The target was the co-chaperone DjlA N-terminal domain-containing protein from Bacteroidota.

Target sequence: MSQINFKQAVYAAMVAVAGEDEEVTKQEQRRVDTVFDHFMKLGDKEKKGVMDIWKAKQKDEFTKFVVSELKAYPKPDQMEAYMRIAQYINYAKNEYNQSSNVKLENGVDKARIEITKYWDRANVIKEQLDFTAIEYNAFIQKK

Starting minibinder sequence: MSLFAEIIKEAGLSEEQALNKLQKAFSSLAKKGYKGLSLADQQFINEVSLPTSEAYQLFLKILSPKRRKALEEMIKKGDKIIYEEMKKH

Predicted complex (target, then binder):
Amino acid sequence: MSQINFKQAVYAAMVAVAGEDEEVTKQEQRRVDTVFDHFMKLGDKEKKGVMDIWKAKQKDEFTKFVVSELKAYPKPDQMEAYMRIAQYINYAKNEYNQSSNVKLENGVDKARIEITKYWDRANVIKEQLDFTAIEYNAFIQKK
Amino acid sequence: MSLFAEIIKEAGLSEEQALNKLQKAFSSLAKKGYKGLSLADQQFINEVSLPTSEAYQLFLKILSPKRRKALEEMIKKGDKIIYEEMKKH
């Protein structure tokens, strides 16, 4: 039984990657919205619906919810969702590079640590989805 | 273990082939923008632009120190293009 539509599930997947254990900061929220809105459209009420679910669940519960909702869709949609998560991570890296993080030795290490966390979260989701390496390769070659 | 990194690893690229592949992808990004890229090119750019990715690490192993600097410059330029494109929202 799906509680949210596909675009909401993709948005939720980005939130699951972006959010720390207890909350999503205003900066993280703006970043999610910036990346998501570039590729897809979702109304404010639909985004709020996802964020209400995020607030009601613990982090691990929210991640399981995202996986369950994505698995309700065909493999190409699941692969698109993973691709959009990767775009979020790349944008986050770009923000770190455009900020002053590059100026200090310790700043470089902090940016690397944060991006590694995002990838770890993305991999937790990807490993539970219904596509294989062969299917994903075929998906990305179809242009 | 990245799915795309497996493709790169099995291709057995020479240093020249690796550099050419990178140059083609980043030139296409500059020409078409990120949204205009094929899904394959988007994925390639995403993965090689991330220092923690297996794809990035594979290219570091293939490239000489001089060419690694060229990769870093390509990524920096690409990062700016993607950032500016998305910020226009």

None of these binders was made or tested; all structures and binding effects are computed predictions.

## Variant 1: positions 40 and 43

With A40->L + Q43->R, the binder was expected to bind less tightly than the starting design. Neither sequence settled into a reliable pose, so no contacts explained the difference. The starting design remained the baseline.

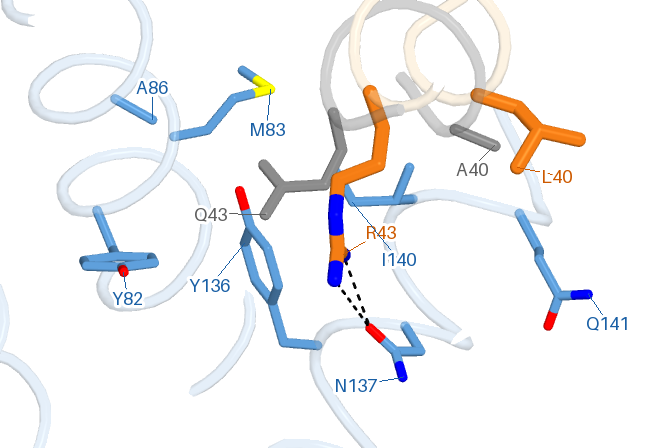
A40->L + Q43->R with target M83, I140 and Q141; close-ups show old side chains in gray, new ones in orange and target residues in blue. The close-ups each come from a single predicted structure, whose polar contacts are dashed; the text counts only contacts that most of the models share.

## Variant 2: position 43

Q43->A was predicted to make binding stronger. A defined pose now emerged, with the alanine in the binder's third helix resting against target I140. A methyl group probably suited this hydrophobic neighbor better than glutamine's polar amide. This variant became the baseline.

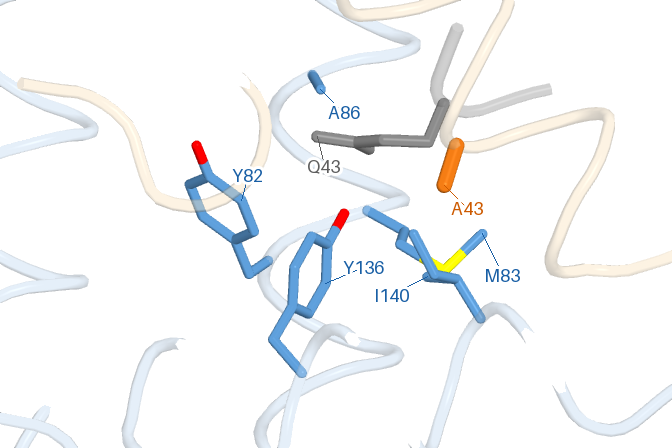
Q43->A with target M83, Y136 and I140.

## Variant 3: positions 34, 40, 43 and 79

The Y34->H + A40->E + A43->R + D79->A form performed far worse than the baseline in the modelling and had no dependable pose. In the baseline, binder loop residue Y34 lay against target F39 and Q87, both alanines touched target I140, and D79, in the fifth helix, formed a salt bridge with target K93. Placing charges beside I140 or removing that bridge could each have hurt. The set was discarded.

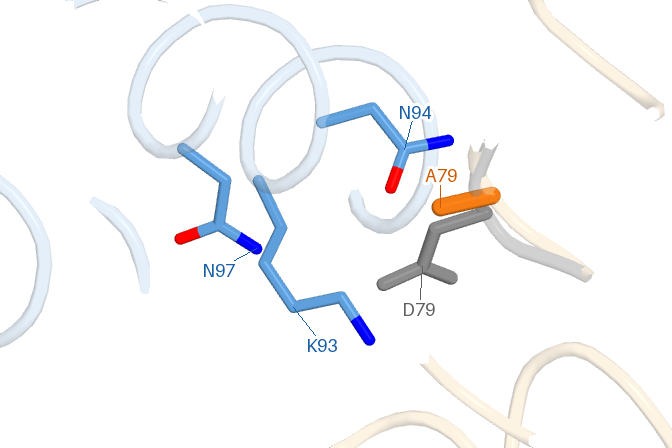
D79->A with target K93, N94 and N97, the variant superimposed on the baseline's pose.

## Variant 4: positions 50 and 51

The L50->D + P51->W variant had a higher predicted affinity than the baseline. In this binder loop, L50 had packed against target I89, K93 and W119; aspartate instead hydrogen-bonded to W119. P51 had only grazed target K93, whereas tryptophan spread across K93, A111, R112 and I115.

An indole can cover both hydrophobic residues and the aliphatic stems of lysine and arginine, which may have helped, although the two substitutions were not separated. Both were carried forward.

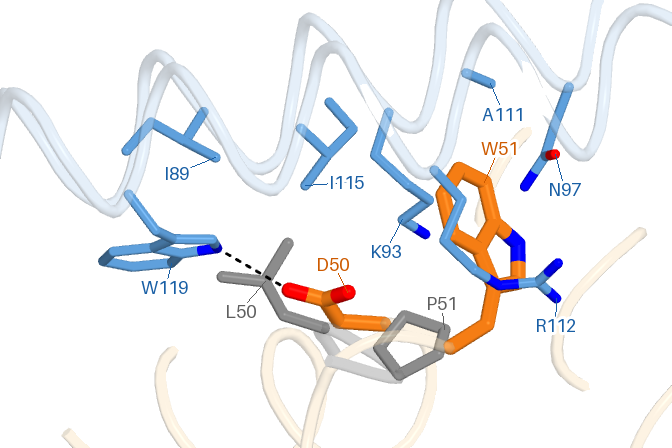
L50->D + P51->W with target K93, A111, R112, I115 and W119.

## Variant 5: position 43

The complex bearing A43->M was predicted to be tighter than the baseline's. Alanine by now made only marginal contact with target I140, while methionine reached M83, Q87 and I140. Since glutamine had fared worse than alanine, the site apparently rewarded length when the side chain was also nonpolar. M43 was kept.

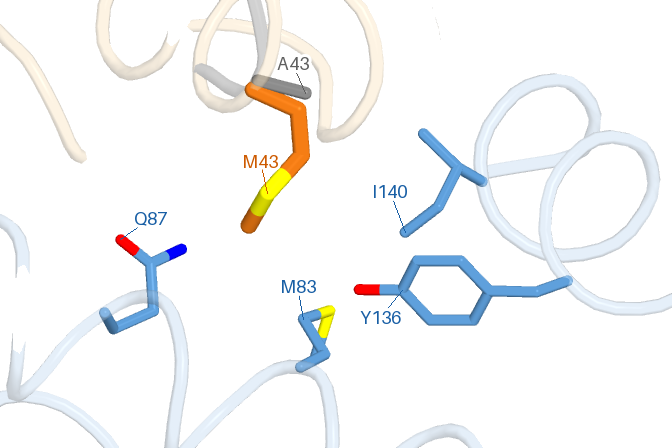
A43->M with target M83, Q87 and I140.

## Variant 6: position 40

With A40->G, computed binding was comparable to the baseline's. In the third helix, alanine had packed against target Q141; glycine merely brushed I140. Elsewhere, binder W51 gained a backbone hydrogen bond to target R112, and binder M1 left target K126 and Y136. The methyl group seemed to contribute little on balance, and the baseline stood.

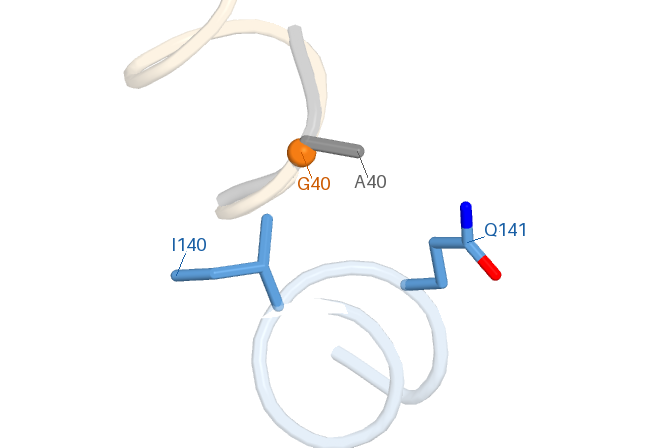
A40->G with target I140 and Q141.

## Variant 7: position 85

With E85->Q, the binder was expected to hold the target less tightly. Glutamate, in the fifth helix, had packed against target H38 and hydrogen-bonded to it, but glutamine scarcely reached it. The two side chains are nearly the same size, suggesting that the carboxylate was the better partner for histidine. E85 stayed.

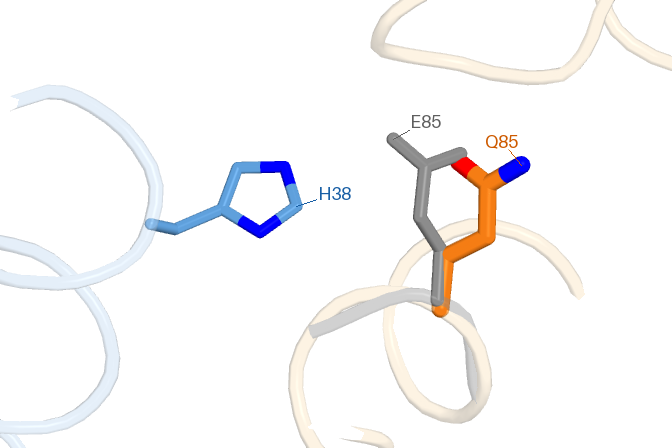
E85->Q with target H38.

## Variant 8: positions 39, 71, 79 and 86

On this prediction, L39->N + L71->F + D79->S + M86->I strengthened binding. In the fifth helix, serine gave up aspartate's salt bridge to target K93 but hydrogen-bonded to N94 as well as N97, a plausible fit for a small hydroxyl among amides. Binder Y83 also came to rest on target N94.

I86 retained methionine's contacts with target H38, F39 and Y91. In the third helix, N39 still packed against target M83 and K143, without leucine's backbone hydrogen bond to K143. Position 71 made no lasting target contact in either form. No single substitution could be credited, and all four entered the baseline.

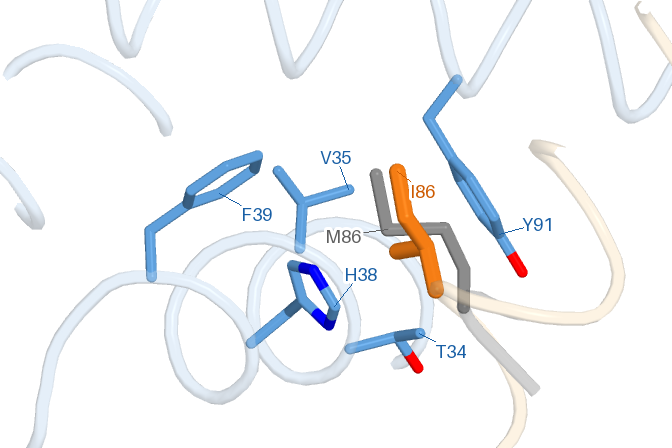
M86->I with target H38, F39 and Y91.

## Variant 9: positions 14 and 80

Against the target, the S14->T + K80->A form was computed to perform worse than the baseline. Loop position 14 stayed clear of the interface, and helical position 80 only skimmed target Q98 before and after. Binder H89 even gained contact with target H38. The contacts did not account for the decline, and the pair was dropped.

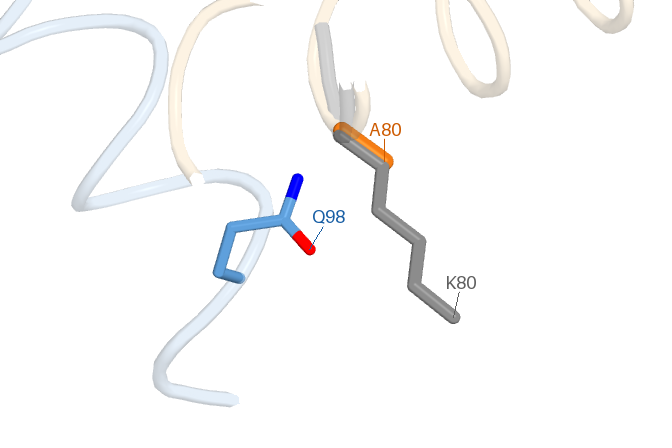
K80->A with target Q98.

## Variant 10: positions 7, 39, 40 and 85

Predicted affinity for I7->L + N39->D + A40->F + E85->D was lower than the baseline's. D39 added salt bridges to target R84 and K143, and F40 extended alanine's contacts with target I140 and Q141 to K143. Position 7, in the first helix, lost its faint contact with target Q141, while position 85 remained at the edge of target H38.

The binder's N-terminus also shifted, with M1 leaving target Y82 and Y136. New salt bridges thus did not guarantee a better prediction, and none of these substitutions was kept.

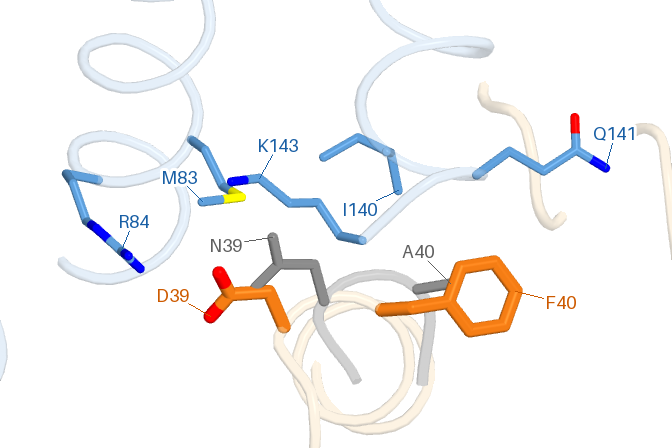
N39->D + A40->F with target R84, I140, Q141 and K143.

## Variant 11: positions 19 and 55

With L19->F + A55->L, the modelled complex was tighter than the baseline's. Neither position, in the second and fourth helices respectively, touched the target consistently before or after. However, binder L3 gained target A133 and I134, and binder F4 gained I140, while the N-terminal contacts with target Y136 disappeared.

The larger hydrophobic side chains may have altered the binder's own packing and so repositioned its N-terminus. Both were carried forward.

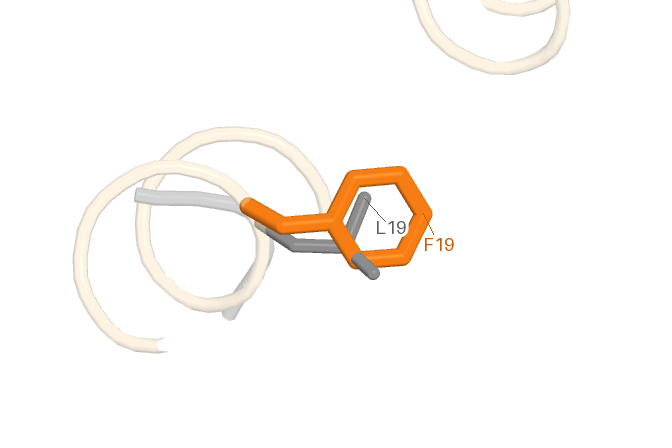
L19->F, with no target residue near enough to be drawn.

## Variant 12: positions 39, 50, 82 and 83

With N39->K + D50->W + I82->H + Y83->N, binding was predicted to be much poorer. K39 traded asparagine's contacts with target M83 and I140 for K143, a like charge. W50 packed against target K93, A111 and I115 but lacked the hydrogen bond to W119.

In the fifth helix, H82 hydrogen-bonded to target N90 and N94, which isoleucine had hardly touched. N83 bonded to target N94 and the Y91 backbone but lost tyrosine's packing on E95 and Q98. The new polar contacts apparently could not offset the losses, and the baseline was retained.

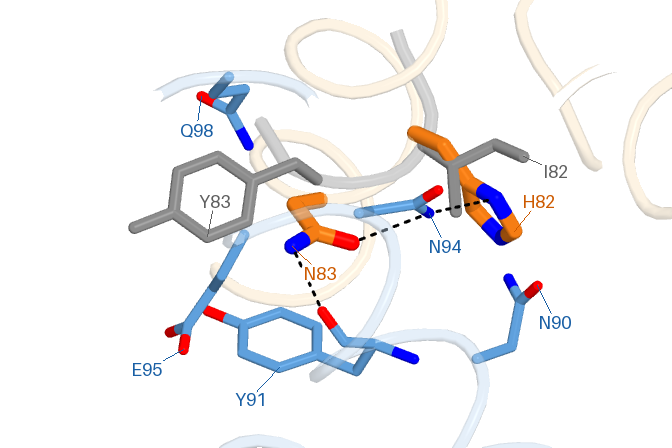
I82->H + Y83->N with target N90, Y91, N94, E95 and Q98.

## Variant 13: position 49

With S49->Q, the binder was expected to bind far less tightly. Serine, at the end of the third helix, had lightly touched target K93. Glutamine formed a hydrogen bond to target N94, while binder M1 lost its backbone bond to target Y82. The longer side chain may have nudged the binder out of position, though the contacts hardly explained so large a drop. S49 stayed.

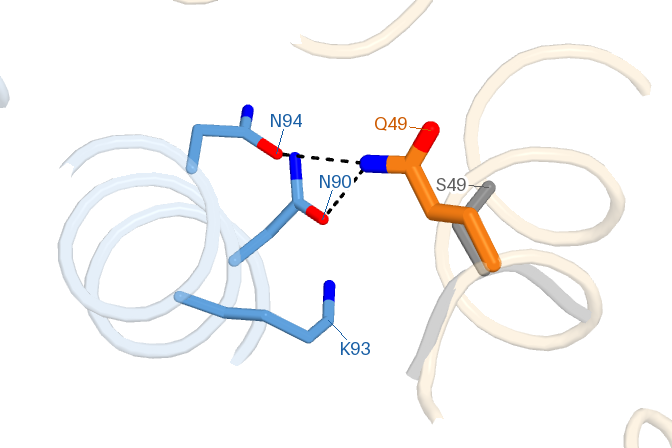
S49->Q with target N90, K93 and N94.

## Variant 14: positions 4 and 50

F4->Y + D50->L was predicted to weaken binding sharply. Phenylalanine, in the first helix, had packed against target I140, whereas tyrosine only grazed Q141. Leucine still touched target K93 but could not hydrogen-bond to W119, and binder M1 and T52 lost their contacts with target W119 and I115, respectively. Either a hydroxyl near a hydrophobic surface or the missing carboxylate could have been responsible. Neither substitution was adopted.

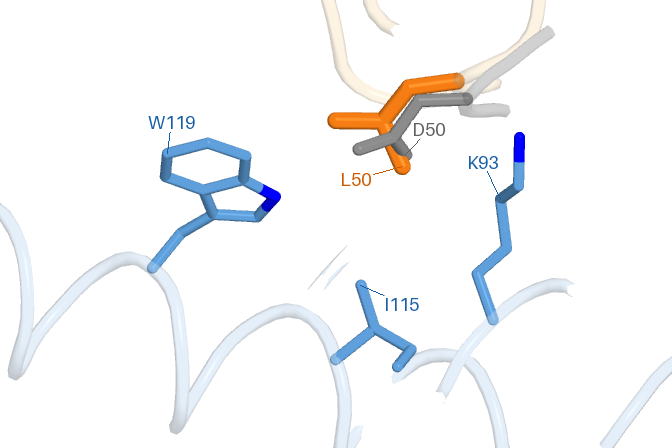
D50->L with target K93, I115 and W119.

## Variant 15: positions 1 and 50

The M1->K + D50->N form fared far worse than the baseline in the calculations, and its pose became uncertain. Binder M1 had lain against target W119 and made a backbone hydrogen bond to Y82, while D50 had bonded to W119 and touched K93. Adding a positive charge and removing a negative one may both have disturbed the region around W119. The pair was discarded.

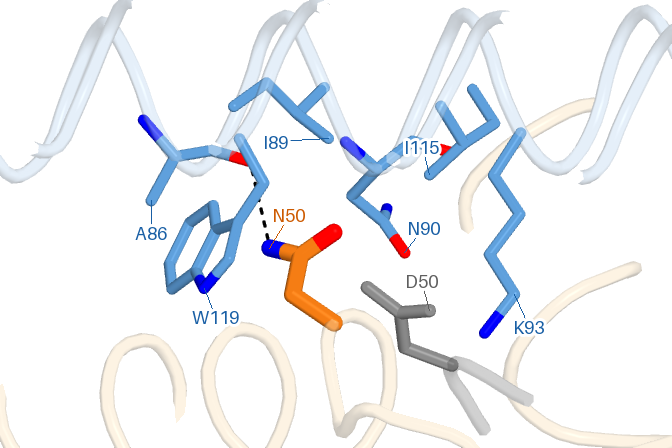
D50->N with target K93, I115 and W119.

## Variant 16: position 40

The A40->E variant's predicted affinity was far below the baseline's. Glutamate preserved alanine's backbone hydrogen bond with target I140 and its packing on Q141. Yet binder L3 lost target A133 and I134, and M1 lost its bond to target Y82. Given that glycine had been tolerated, the added bulk or charge probably displaced the binder's N-terminus. A40 remained.

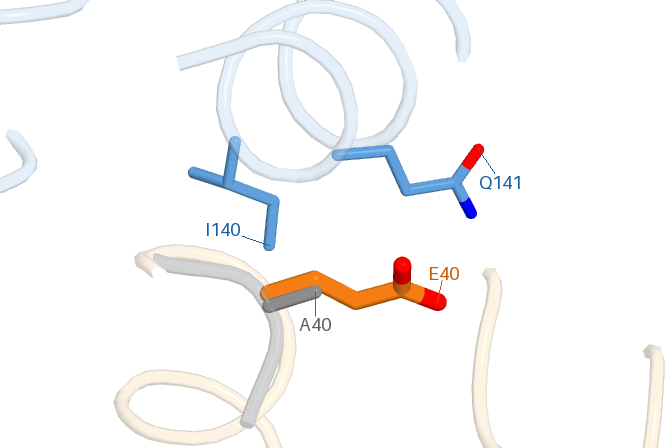
A40->E with target I140 and Q141.

## Variant 17: positions 46, 76, 83 and 85

The complex bearing N46->D + K76->H + Y83->R + E85->D was predicted to be much looser, and no reliable pose was found. Binder N46, in the third helix, had hydrogen-bonded to target Q87 and N90, and binder Y83 had covered target Y91, N94, E95 and Q98. K76 and E85 had made little or no contact. Losing the amide's donor group or the aromatic ring seemed the likelier cause, but neither change was isolated. The baseline was unchanged.

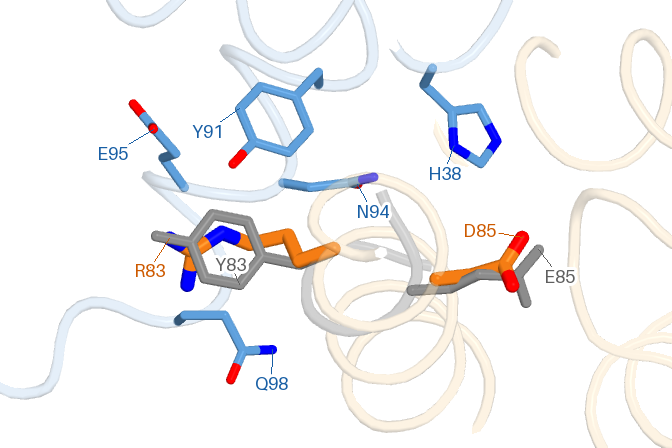
Y83->R + E85->D with target H38, Y91, N94, E95 and Q98.

## Variant 18: positions 50 and 86

With D50->L + I86->M, modelled binding was far poorer. Methionine met the same target residues as isoleucine: H38, F39 and Y91. Leucine packed against target W119 without a hydrogen bond and left K93, while binder M1 and T52 again lost their contacts. The pair was dropped. Every variant replacing D50 had fallen steeply, which pointed to the aspartate, although each carried other substitutions too.

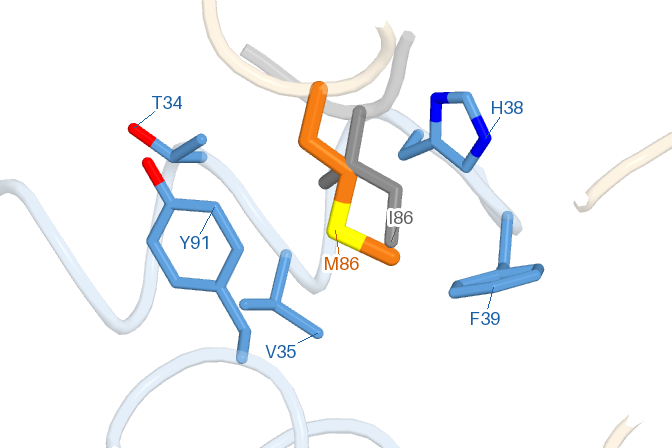
I86->M with target H38, F39 and Y91.

## Variant 19: positions 4, 39, 76 and 82

With F4->M + N39->R + K76->D + I82->F, the binder was expected to bind much less tightly. R39 kept asparagine's contacts with target M83 and I140 and added F139, including a hydrogen bond to its backbone. F82 packed against target N90 and Y91, and position 76 stayed off the interface.

However, M4 kept little of phenylalanine's contact with target I140, binder N46 lost its bond to target Q87, and M1 left target Y82 and W119. The larger side chains may have gained their contacts by shifting established ones. The set was not kept.

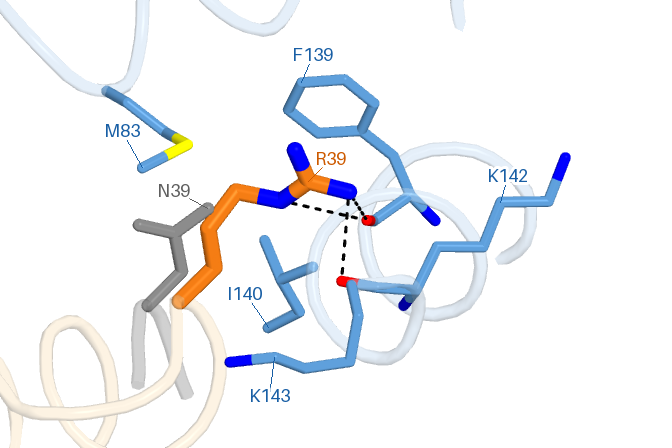
N39->R with target M83, F139 and I140.

## The final design

The best design overall was variant 11, with a confidently modelled interface and far better predicted binding than the start. It carried L19->F + L39->N + Q43->M + L50->D + P51->W + A55->L + L71->F + D79->S + M86->I.

Final sequence: MSLFAEIIKEAGLSEEQAFNKLQKAFSSLAKKGYKGLSNADQMFINEVSDWTSELYQLFLKILSPKRRKAFEEMIKKGSKIIYEEIKKH

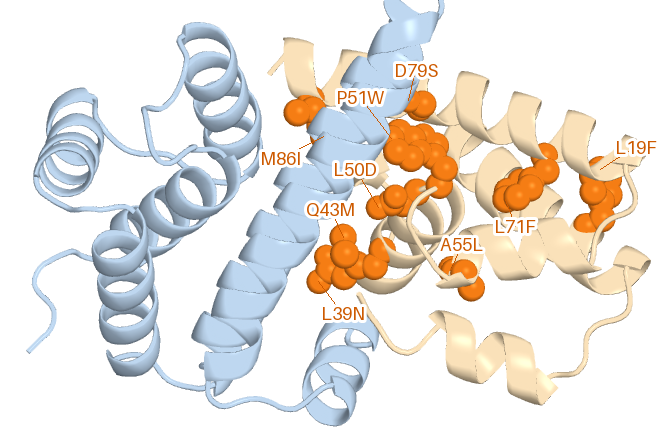
The final complex, with the target in pale blue, the binder in pale orange and side chains that differ from the start as orange spheres.

## What the predictions favored

The clearest preference was for a long, nonpolar side chain at binder position 43, against target M83, Q87 and I140. Single substitutions also favored a small residue at 40, serine over glutamine at 49, and glutamate over glutamine at 85, near target H38.

Other preferences rested on combined changes or modelled contacts. The binder's loop did best with D50 hydrogen-bonded to target W119 and aromatic W51 across target K93, A111, R112 and I115. Polar binder residues met the target's amides: Q42 and N46 at Q87, and S79 at N94, N97 and Q98. Aromatic Y83 and hydrophobic I86 flanked target Y91, while hydrophobic M1, L3 and F4 covered target W119, I134 and I140, respectively.

The predictions disfavored charged residues at binder positions 40 and 43, and variants that replaced D50, F4 or Y83. Extra hydrogen bonds or salt bridges were no sure gain, especially when the binder's N-terminus lost its hold on the target.